# Mutating a minibinder against a Trypanosoma copper chaperone

An aspartate sits midway along a target helix, with two arginines to one side and a pair of leucines to the other. This charged and oily surface belongs to the putative cytochrome c oxidase copper chaperone of Trypanosoma.

Target sequence: MSSDEVAATGKGKKPACKICCACPAERQARDECTLLKGVEACQKEIGAFYKCLLHEGFSEEEVERLRGSVRSF

Starting minibinder, 86 residues: NRIEREVMKMLMEIRREVLAGLLSLKELEEAMLNVRRAIVRMVKEELGHILSDEEVDEIIQELLRMAHMHYIPRRKRVEKIEAARN

This is the structural model for those sequences.
Amino acid sequence: MSSDEVAATGKGKKPACKICCACPAERQARDECTLLKGVEACQKEIGAFYKCLLHEGFSEEEVERLRGSVRSF
Amino acid sequence: NRIEREVMKMLMEIRREVLAGLLSLKELEEAMLNVRRAIVRMVKEELGHILSDEEVDEIIQELLRMAHMHYIPRRKRVEKIEAARN
Repeated sequence: MSSDEVAATGKGKKPACKICCACPAERQARDECTLLKGVEACQKEIGAFYKCLLHEGFSEEEVERLRGSVRSF
Repeated sequence: NRIEREVMKMLMEIRREVLAGLLSLKELEEAMLNVRRAIVRMVKEELGHILSDEEVDEIIQELLRMAHMHYIPRRKRVEKIEAARN
């Protein structure tokens, strides 16, 4: 699971895996925080997850599509 | 929705245990983390081959938010029970 069909949208970023599987530790931290503290208390964990996705090479557009599905602004 | 019904069943069992005084705060947190693991497993197993990655994440997040709403009153109840024992 190494290809990203939206590679043409940006600066030649190269994510190692698909967005569904990227940043598993940060995803787990987001999930656990949301469950135990509620989404309002977890903006740092949510932000860290999105920042990790950008660091892995996903475009801002890809991250925004994920944000839009979850409705987290 | 079958996944939602299974999640509610788990949450109602946890509620029963809390009202019976059977769970410490740590045990309640562990039970909730088990609910998270079950949510992730069920959504990926049952819907992961049908839905996009974004849709799978959205469903998991919605179920976690629902589960959190059940956790709030249960946590408060356990905290009161533990405070009364000390």

All structures and binding outcomes here are computed, not measured. The binder meets the target with its second and third helices. Each mutant is built on the best design so far, the incumbent, and compared with it.

## Mutant 1: Leu25 to Glu, Glu58 to Ala

Binder Leu25, in helix 2, has no steady target contact, while Glu58, in helix 3, rests on target Ser69. What is the binding verdict on changing them to Glu and Ala?

Result: Indifferent, with no real change predicted. Glu25 finds no partner, Ala58 still meets Ser69, and binder Glu62 picks up target Phe73. The mutations may each be neutral or may cancel out. The starting design stays.

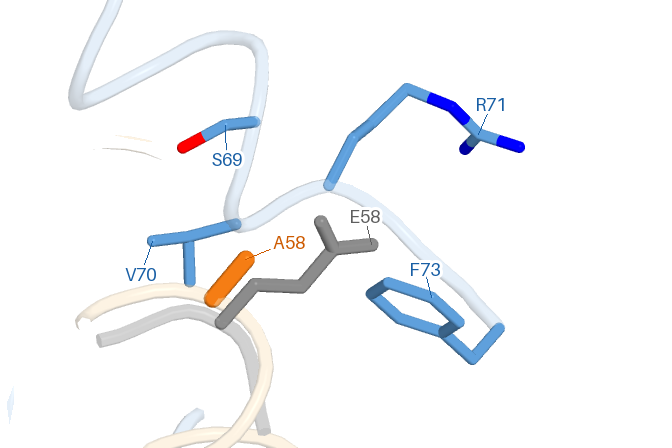
Glu58 to Ala, with the old side chain gray, the new one orange, and target Ser69, Val70, Arg71 and Phe73 blue. Only one of the repeated predictions is pictured each time, with dashes for its possible hydrogen bonds; the text counts only contacts that most of the models share.

## Mutant 2: Ile59 to Tyr, Glu62 to Lys

Neither Ile59 nor Glu62, both in binder helix 3, touches the target steadily. Does changing them to Tyr and Lys leave binding intact?

Result: Yes, and predicted binding improves. Tyr59 makes no steady contact and Lys62 only grazes target Phe73, so the contacts do not explain the gain. Both mutations carry forward.

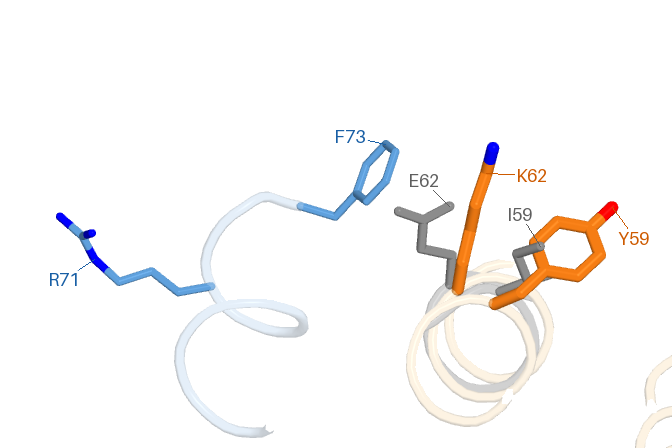
Ile59 to Tyr and Glu62 to Lys, with target Arg71 and Phe73.

## Mutant 3: His68 to Arg

Binder His68, in helix 3, hydrogen-bonds to the backbone of target Leu35 and lies against Leu35, Lys37 and Gly38. If built, would the Arg mutant outbind the incumbent?

Result: Probably not; it is predicted to fall short. Arg68 hydrogen-bonds to the backbone of target Leu35, Leu36 and Lys37, but binder Glu54 loses target Leu66 and binder Gln61 loses target Arg30. Fitting the longer side chain may loosen the helix elsewhere. His68 stays.

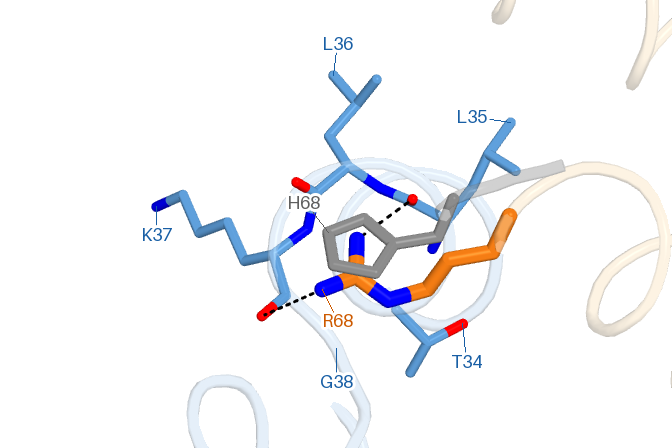
His68 to Arg, with target Thr34 through Gly38.

## Mutant 4: Glu29 to Leu, Tyr71 to Val

Binder Glu29, in helix 2, brushes target Leu36, and Tyr71, in helix 3, leans on that same leucine. In which direction do Leu29 and Val71 push binding?

Result: Sharply downward, by prediction. Leu29 meets target Glu32 and Leu36, and binder His68 adds a hydrogen bond to the target Gly38 backbone, but Val71 loses touch. Removing the aromatic ring from Leu36 is a plausible cause, though neither mutation is tested alone. Both are dropped.

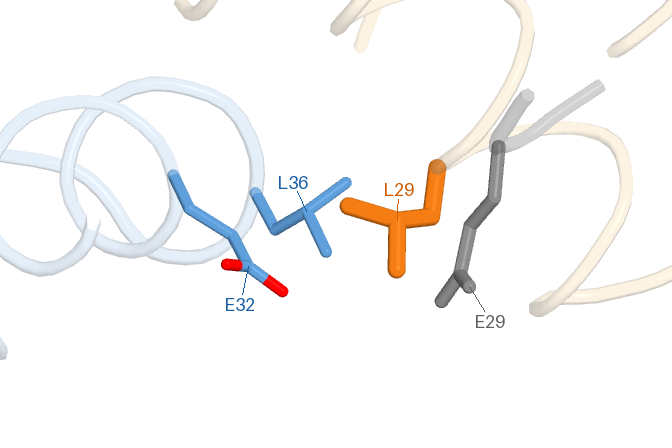
Glu29 to Leu, with target Glu32 and Leu36.

## Mutant 5: Glu58 to Ala

In the incumbent, binder Glu58 touches target Ser69 and hydrogen-bonds to Ser72. Does Ala here, on its own, make a weaker binder?

Result: No, a stronger one is predicted. Ala58 nestles against target Ser69, Val70 and Phe73, a largely nonpolar patch that probably suits a methyl group better than a carboxylate. Mutant 1 may have missed this benefit because it carried Glu25 or lacked Tyr59 and Lys62. Ala58 carries forward.

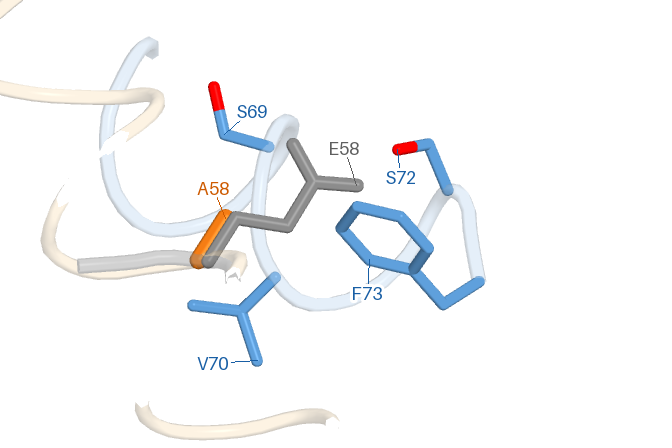
Glu58 to Ala, with target Ser69, Val70, Ser72 and Phe73.

## Mutant 6: Gln61 to His, Leu64 to Phe

In binder helix 3, Gln61 hydrogen-bonds to target Asp31 and touches Arg30 and Val70, while Leu64 covers target Asp31 and Leu35. What is the verdict on His61 with Phe64?

Result: Strongly unfavorable, with much weaker binding predicted. No reliable bound arrangement emerges. The rings may crowd the center of the interface, but their effects cannot be separated. Neither is kept.

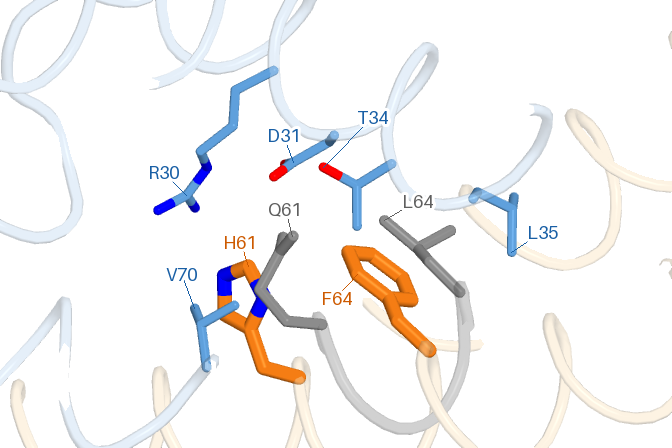
Gln61 to His and Leu64 to Phe, with target Arg30, Asp31, Leu35 and Val70.

## Mutant 7: Ala58 to Asn

Binder Ala58 sits against target Ser69, Val70 and Phe73. Does Asn leave binding intact?

Result: No, it impairs modelled binding. Asn58 retains only Val70, and binder Gln61, Lys62 and Arg65 lose target Val70, Phe73 and Val39, respectively. Like glutamate, asparagine seems too large or polar for this spot. Ala58 stays.

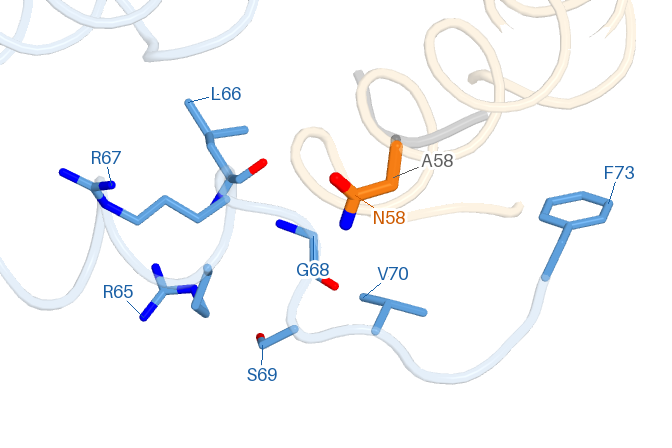
Ala58 to Asn, with target residues including Ser69, Val70 and Phe73.

## Mutant 8: Leu33 to Trp, Lys44 to Trp

In binder helix 2, Leu33 contacts target Glu32 and Leu36, and Lys44 skims target Cys20 and Cys21. Would the double Trp mutant beat the incumbent?

Result: Probably not; it is expected to fall far short. The binder shifts on the target, and neither tryptophan holds a contact. Their bulk may be incompatible with the earlier fit. Both are dropped.

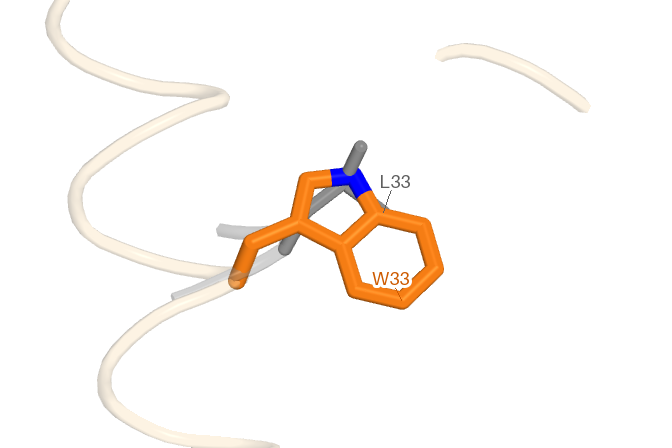
Leu33 to Trp, with the old binder laid onto the new pose and no target residue near enough to draw.

## Mutant 9: Asp57 to Met

Binder Asp57, in helix 3, forms salt bridges with target Arg27 and Arg30 and touches Leu66. Which way does Met push binding?

Result: Steeply downward in the prediction, which yields no trustworthy placement of the binder. Uncharged methionine cannot form those salt bridges, suggesting that they anchor the complex. Asp57 stays.

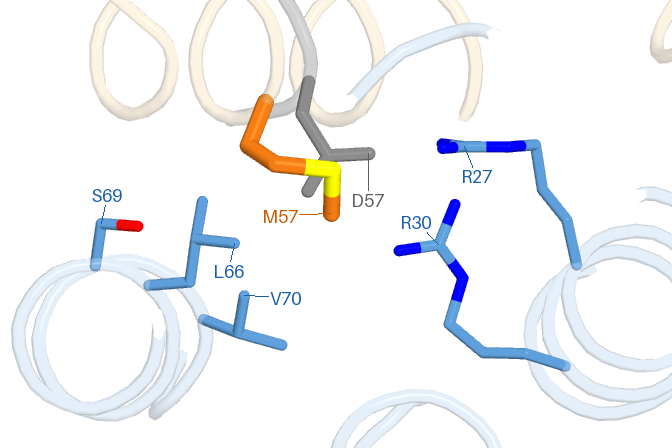
Asp57 to Met, with target residues including Arg27, Arg30 and Leu66.

## Mutant 10: Glu54 to Lys, Arg65 to Pro

In helix 3, binder Glu54 forms a salt bridge with target Arg65 and touches Leu66, while the binder's own Arg65 meets target Val39. Do Lys54 and Pro65 make a weaker binder?

Result: Yes, far weaker by prediction, with no dependable docked structure. Lysine could repel the target arginine, and proline could disrupt helix 3. Either might suffice, and neither is kept.

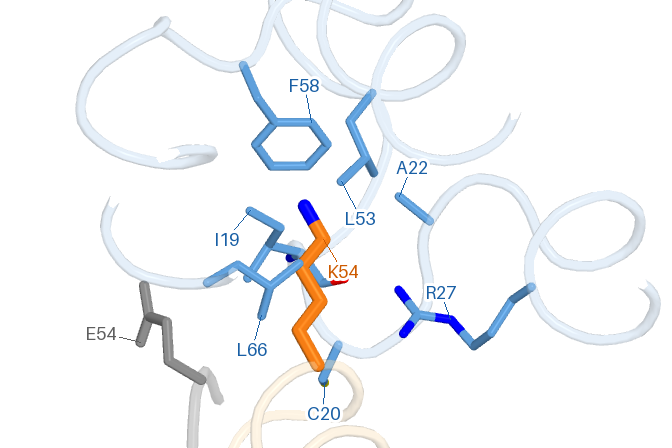
Glu54 to Lys, with the mutant laid onto the earlier pose and target residues including Ile19, Arg27 and Leu66.

## Mutant 11: Arg36 to His

Binder Arg36, in helix 2, makes a salt bridge with target Asp31. What is the verdict on His?

Result: Indifferent, as computed binding is about the same. His36 lies against Asp31 and hydrogen-bonds to it, which apparently substitutes for the charge pair. The incumbent keeps Arg36.

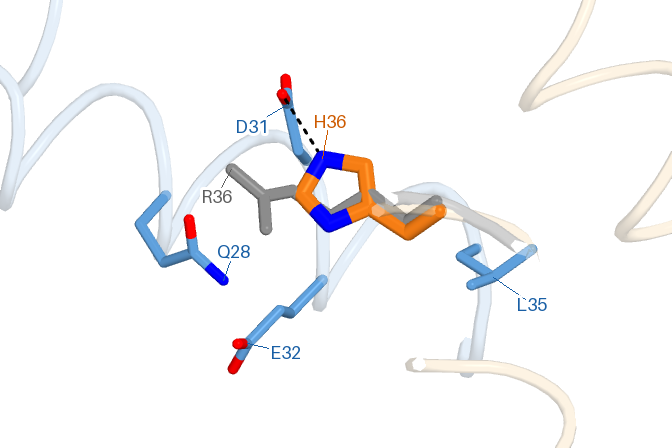
Arg36 to His, with target Gln28, Asp31, Glu32 and Leu35.

## Mutant 12: Arg36 to Tyr, Asp57 to Trp

Binder Arg36 pairs with target Asp31, and binder Asp57 with target Arg27 and Arg30. Do Tyr36 and Trp57 leave binding intact?

Result: No, predicted binding suffers badly. Tyr36 hydrogen-bonds to target Asp31 and touches Glu32, but Trp57 merely rests on Arg27. Binder Glu54 loses target Leu66, and binder Ala58 loses target Ser69 and Val70. Given mutant 9, the missing Asp57 salt bridges are the likelier cause. Both mutations are dropped.

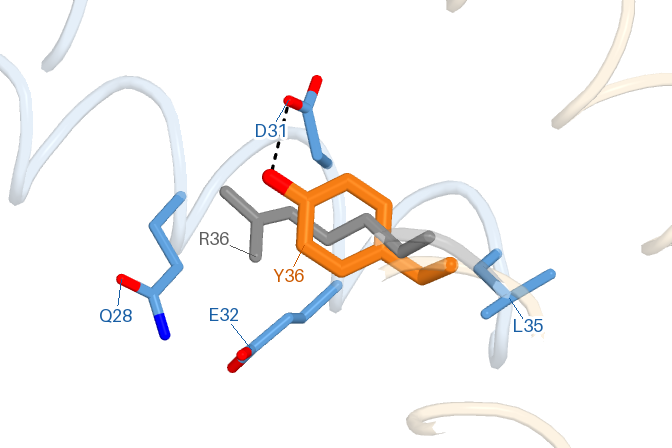
Arg36 to Tyr, with target Gln28, Asp31, Glu32 and Leu35.

## Mutant 13: Leu33 to Lys, Lys44 to His

Binder Leu33 lies on target Glu32 and Leu36, while Lys44 scarcely reaches target Cys20 and Cys21. Would a mutant with Lys33 and His44 outbind the incumbent?

Result: Most likely yes, the prediction says. Lys33 touches Glu32 without a salt bridge, and His44 settles on Cys20. Binder Glu29 gains target Leu36, while binder Arg65 loses target Val39. Closer packing on the cysteine loop may help, as may positive charge near Glu32. Both mutations carry forward.

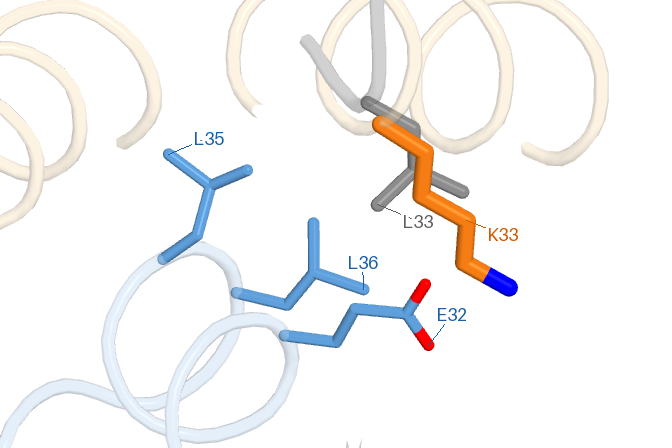
Leu33 to Lys, with target Glu32, Leu35 and Leu36.

## Mutant 14: Glu29 to Val, Lys33 to Val

Binder Glu29 contacts target Leu36, and binder Lys33 contacts target Glu32. In which direction does Val at both positions push binding?

Result: Nowhere; modelled binding stays about level. The valines keep the same partners, suggesting that charge is not essential at these positions. The incumbent stands.

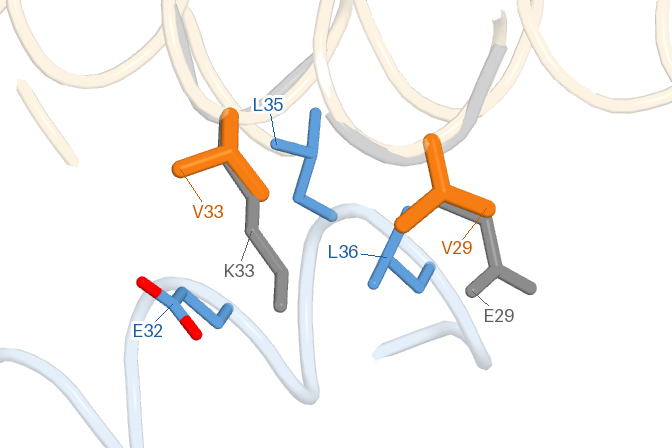
Glu29 to Val and Lys33 to Val, with target Glu32, Leu35 and Leu36.

## Mutant 15: His44 to Asp

Binder His44 rests against target Cys20. Does Asp make a weaker binder?

Result: Yes, weaker binding is expected. Asp44 has no lasting target contact, and is probably too short and polar to replace the ring against the cysteine. His44 stays.

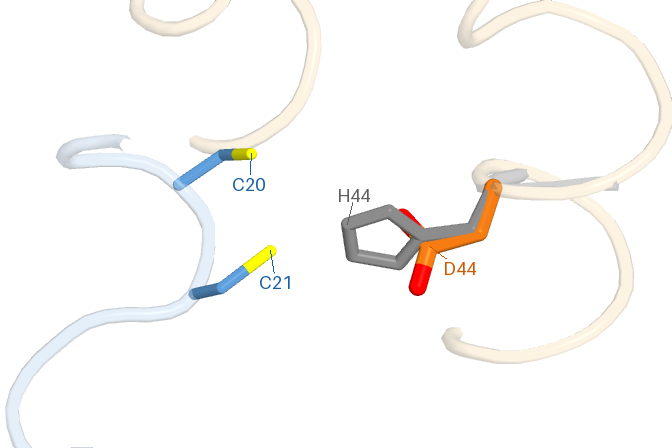
His44 to Asp, with target Cys20 and Cys21.

## Mutant 16: Gln61 to Gly

Binder Gln61 spans target Arg30 and Val70 and hydrogen-bonds to Asp31. What is the verdict on Gly?

Result: Unfavorable, with weaker binding predicted. Gly61 only brushes target Phe73, and binder Arg36 moves its salt bridge from target Asp31 to Glu32. Losing glutamine's hydrogen bond and packing probably matters, and glycine may also destabilize the helix. Gln61 stays.

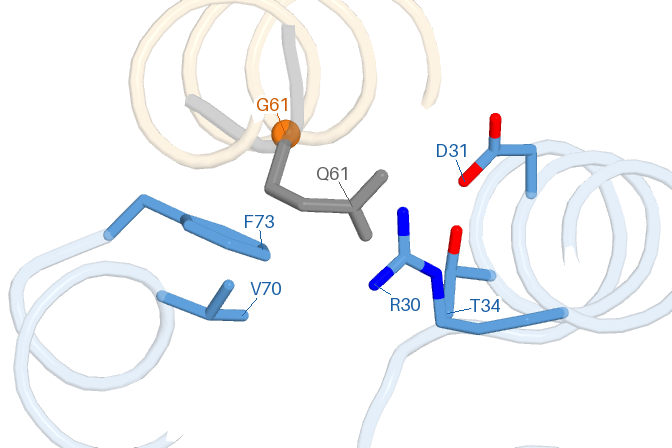
Gln61 to Gly, with target Arg30, Asp31, Val70 and Phe73.

## The best design

Mutant 13 ranks highest and is predicted to bind far better than the start, with a confidently modelled interface. It carries Leu33 to Lys, Lys44 to His, Glu58 to Ala, Ile59 to Tyr and Glu62 to Lys.

Final sequence: NRIEREVMKMLMEIRREVLAGLLSLKELEEAMKNVRRAIVRMVHEELGHILSDEEVDAYIQKLLRMAHMHYIPRRKRVEKIEAARN

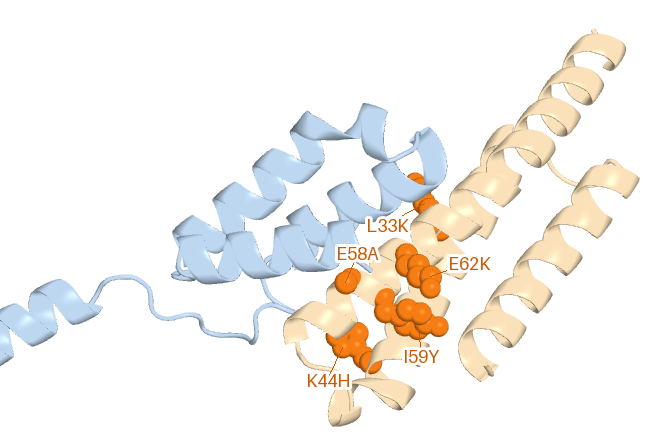
The final complex, with the target pale blue, the binder pale orange, and side chains that differ from the start as orange spheres.

## What this target wants

Along binder helix 3, the predictions favor Asp57 facing target Arg27 and Arg30, small nonpolar Ala58 against target Ser69, Val70 and Phe73, and Gln61 hydrogen-bonding to target Asp31. They also prefer His68 over arginine at the target Leu35 backbone.

Paired mutations give less direct support to acidic Glu54 beside target Arg65, aliphatic Leu64 over target Asp31, and aromatic Tyr71 on target Leu36. The same holds for Tyr59 and Lys62, which both touch target Phe73 in the final model.

On helix 2, the predictions favor His44 against target Cys20 and accept either Arg or His at position 36 as a polar partner for target Asp31. Binder positions 29 and 33 tolerate valine.

The predictions disfavor removing the charge at binder position 57, larger polar residues at 58, glycine at 61 and aspartate at 44. The paired changes also caution against tryptophans at 33 and 44, rings at 61 and 64, and a charge reversal at 54 combined with proline in helix 3.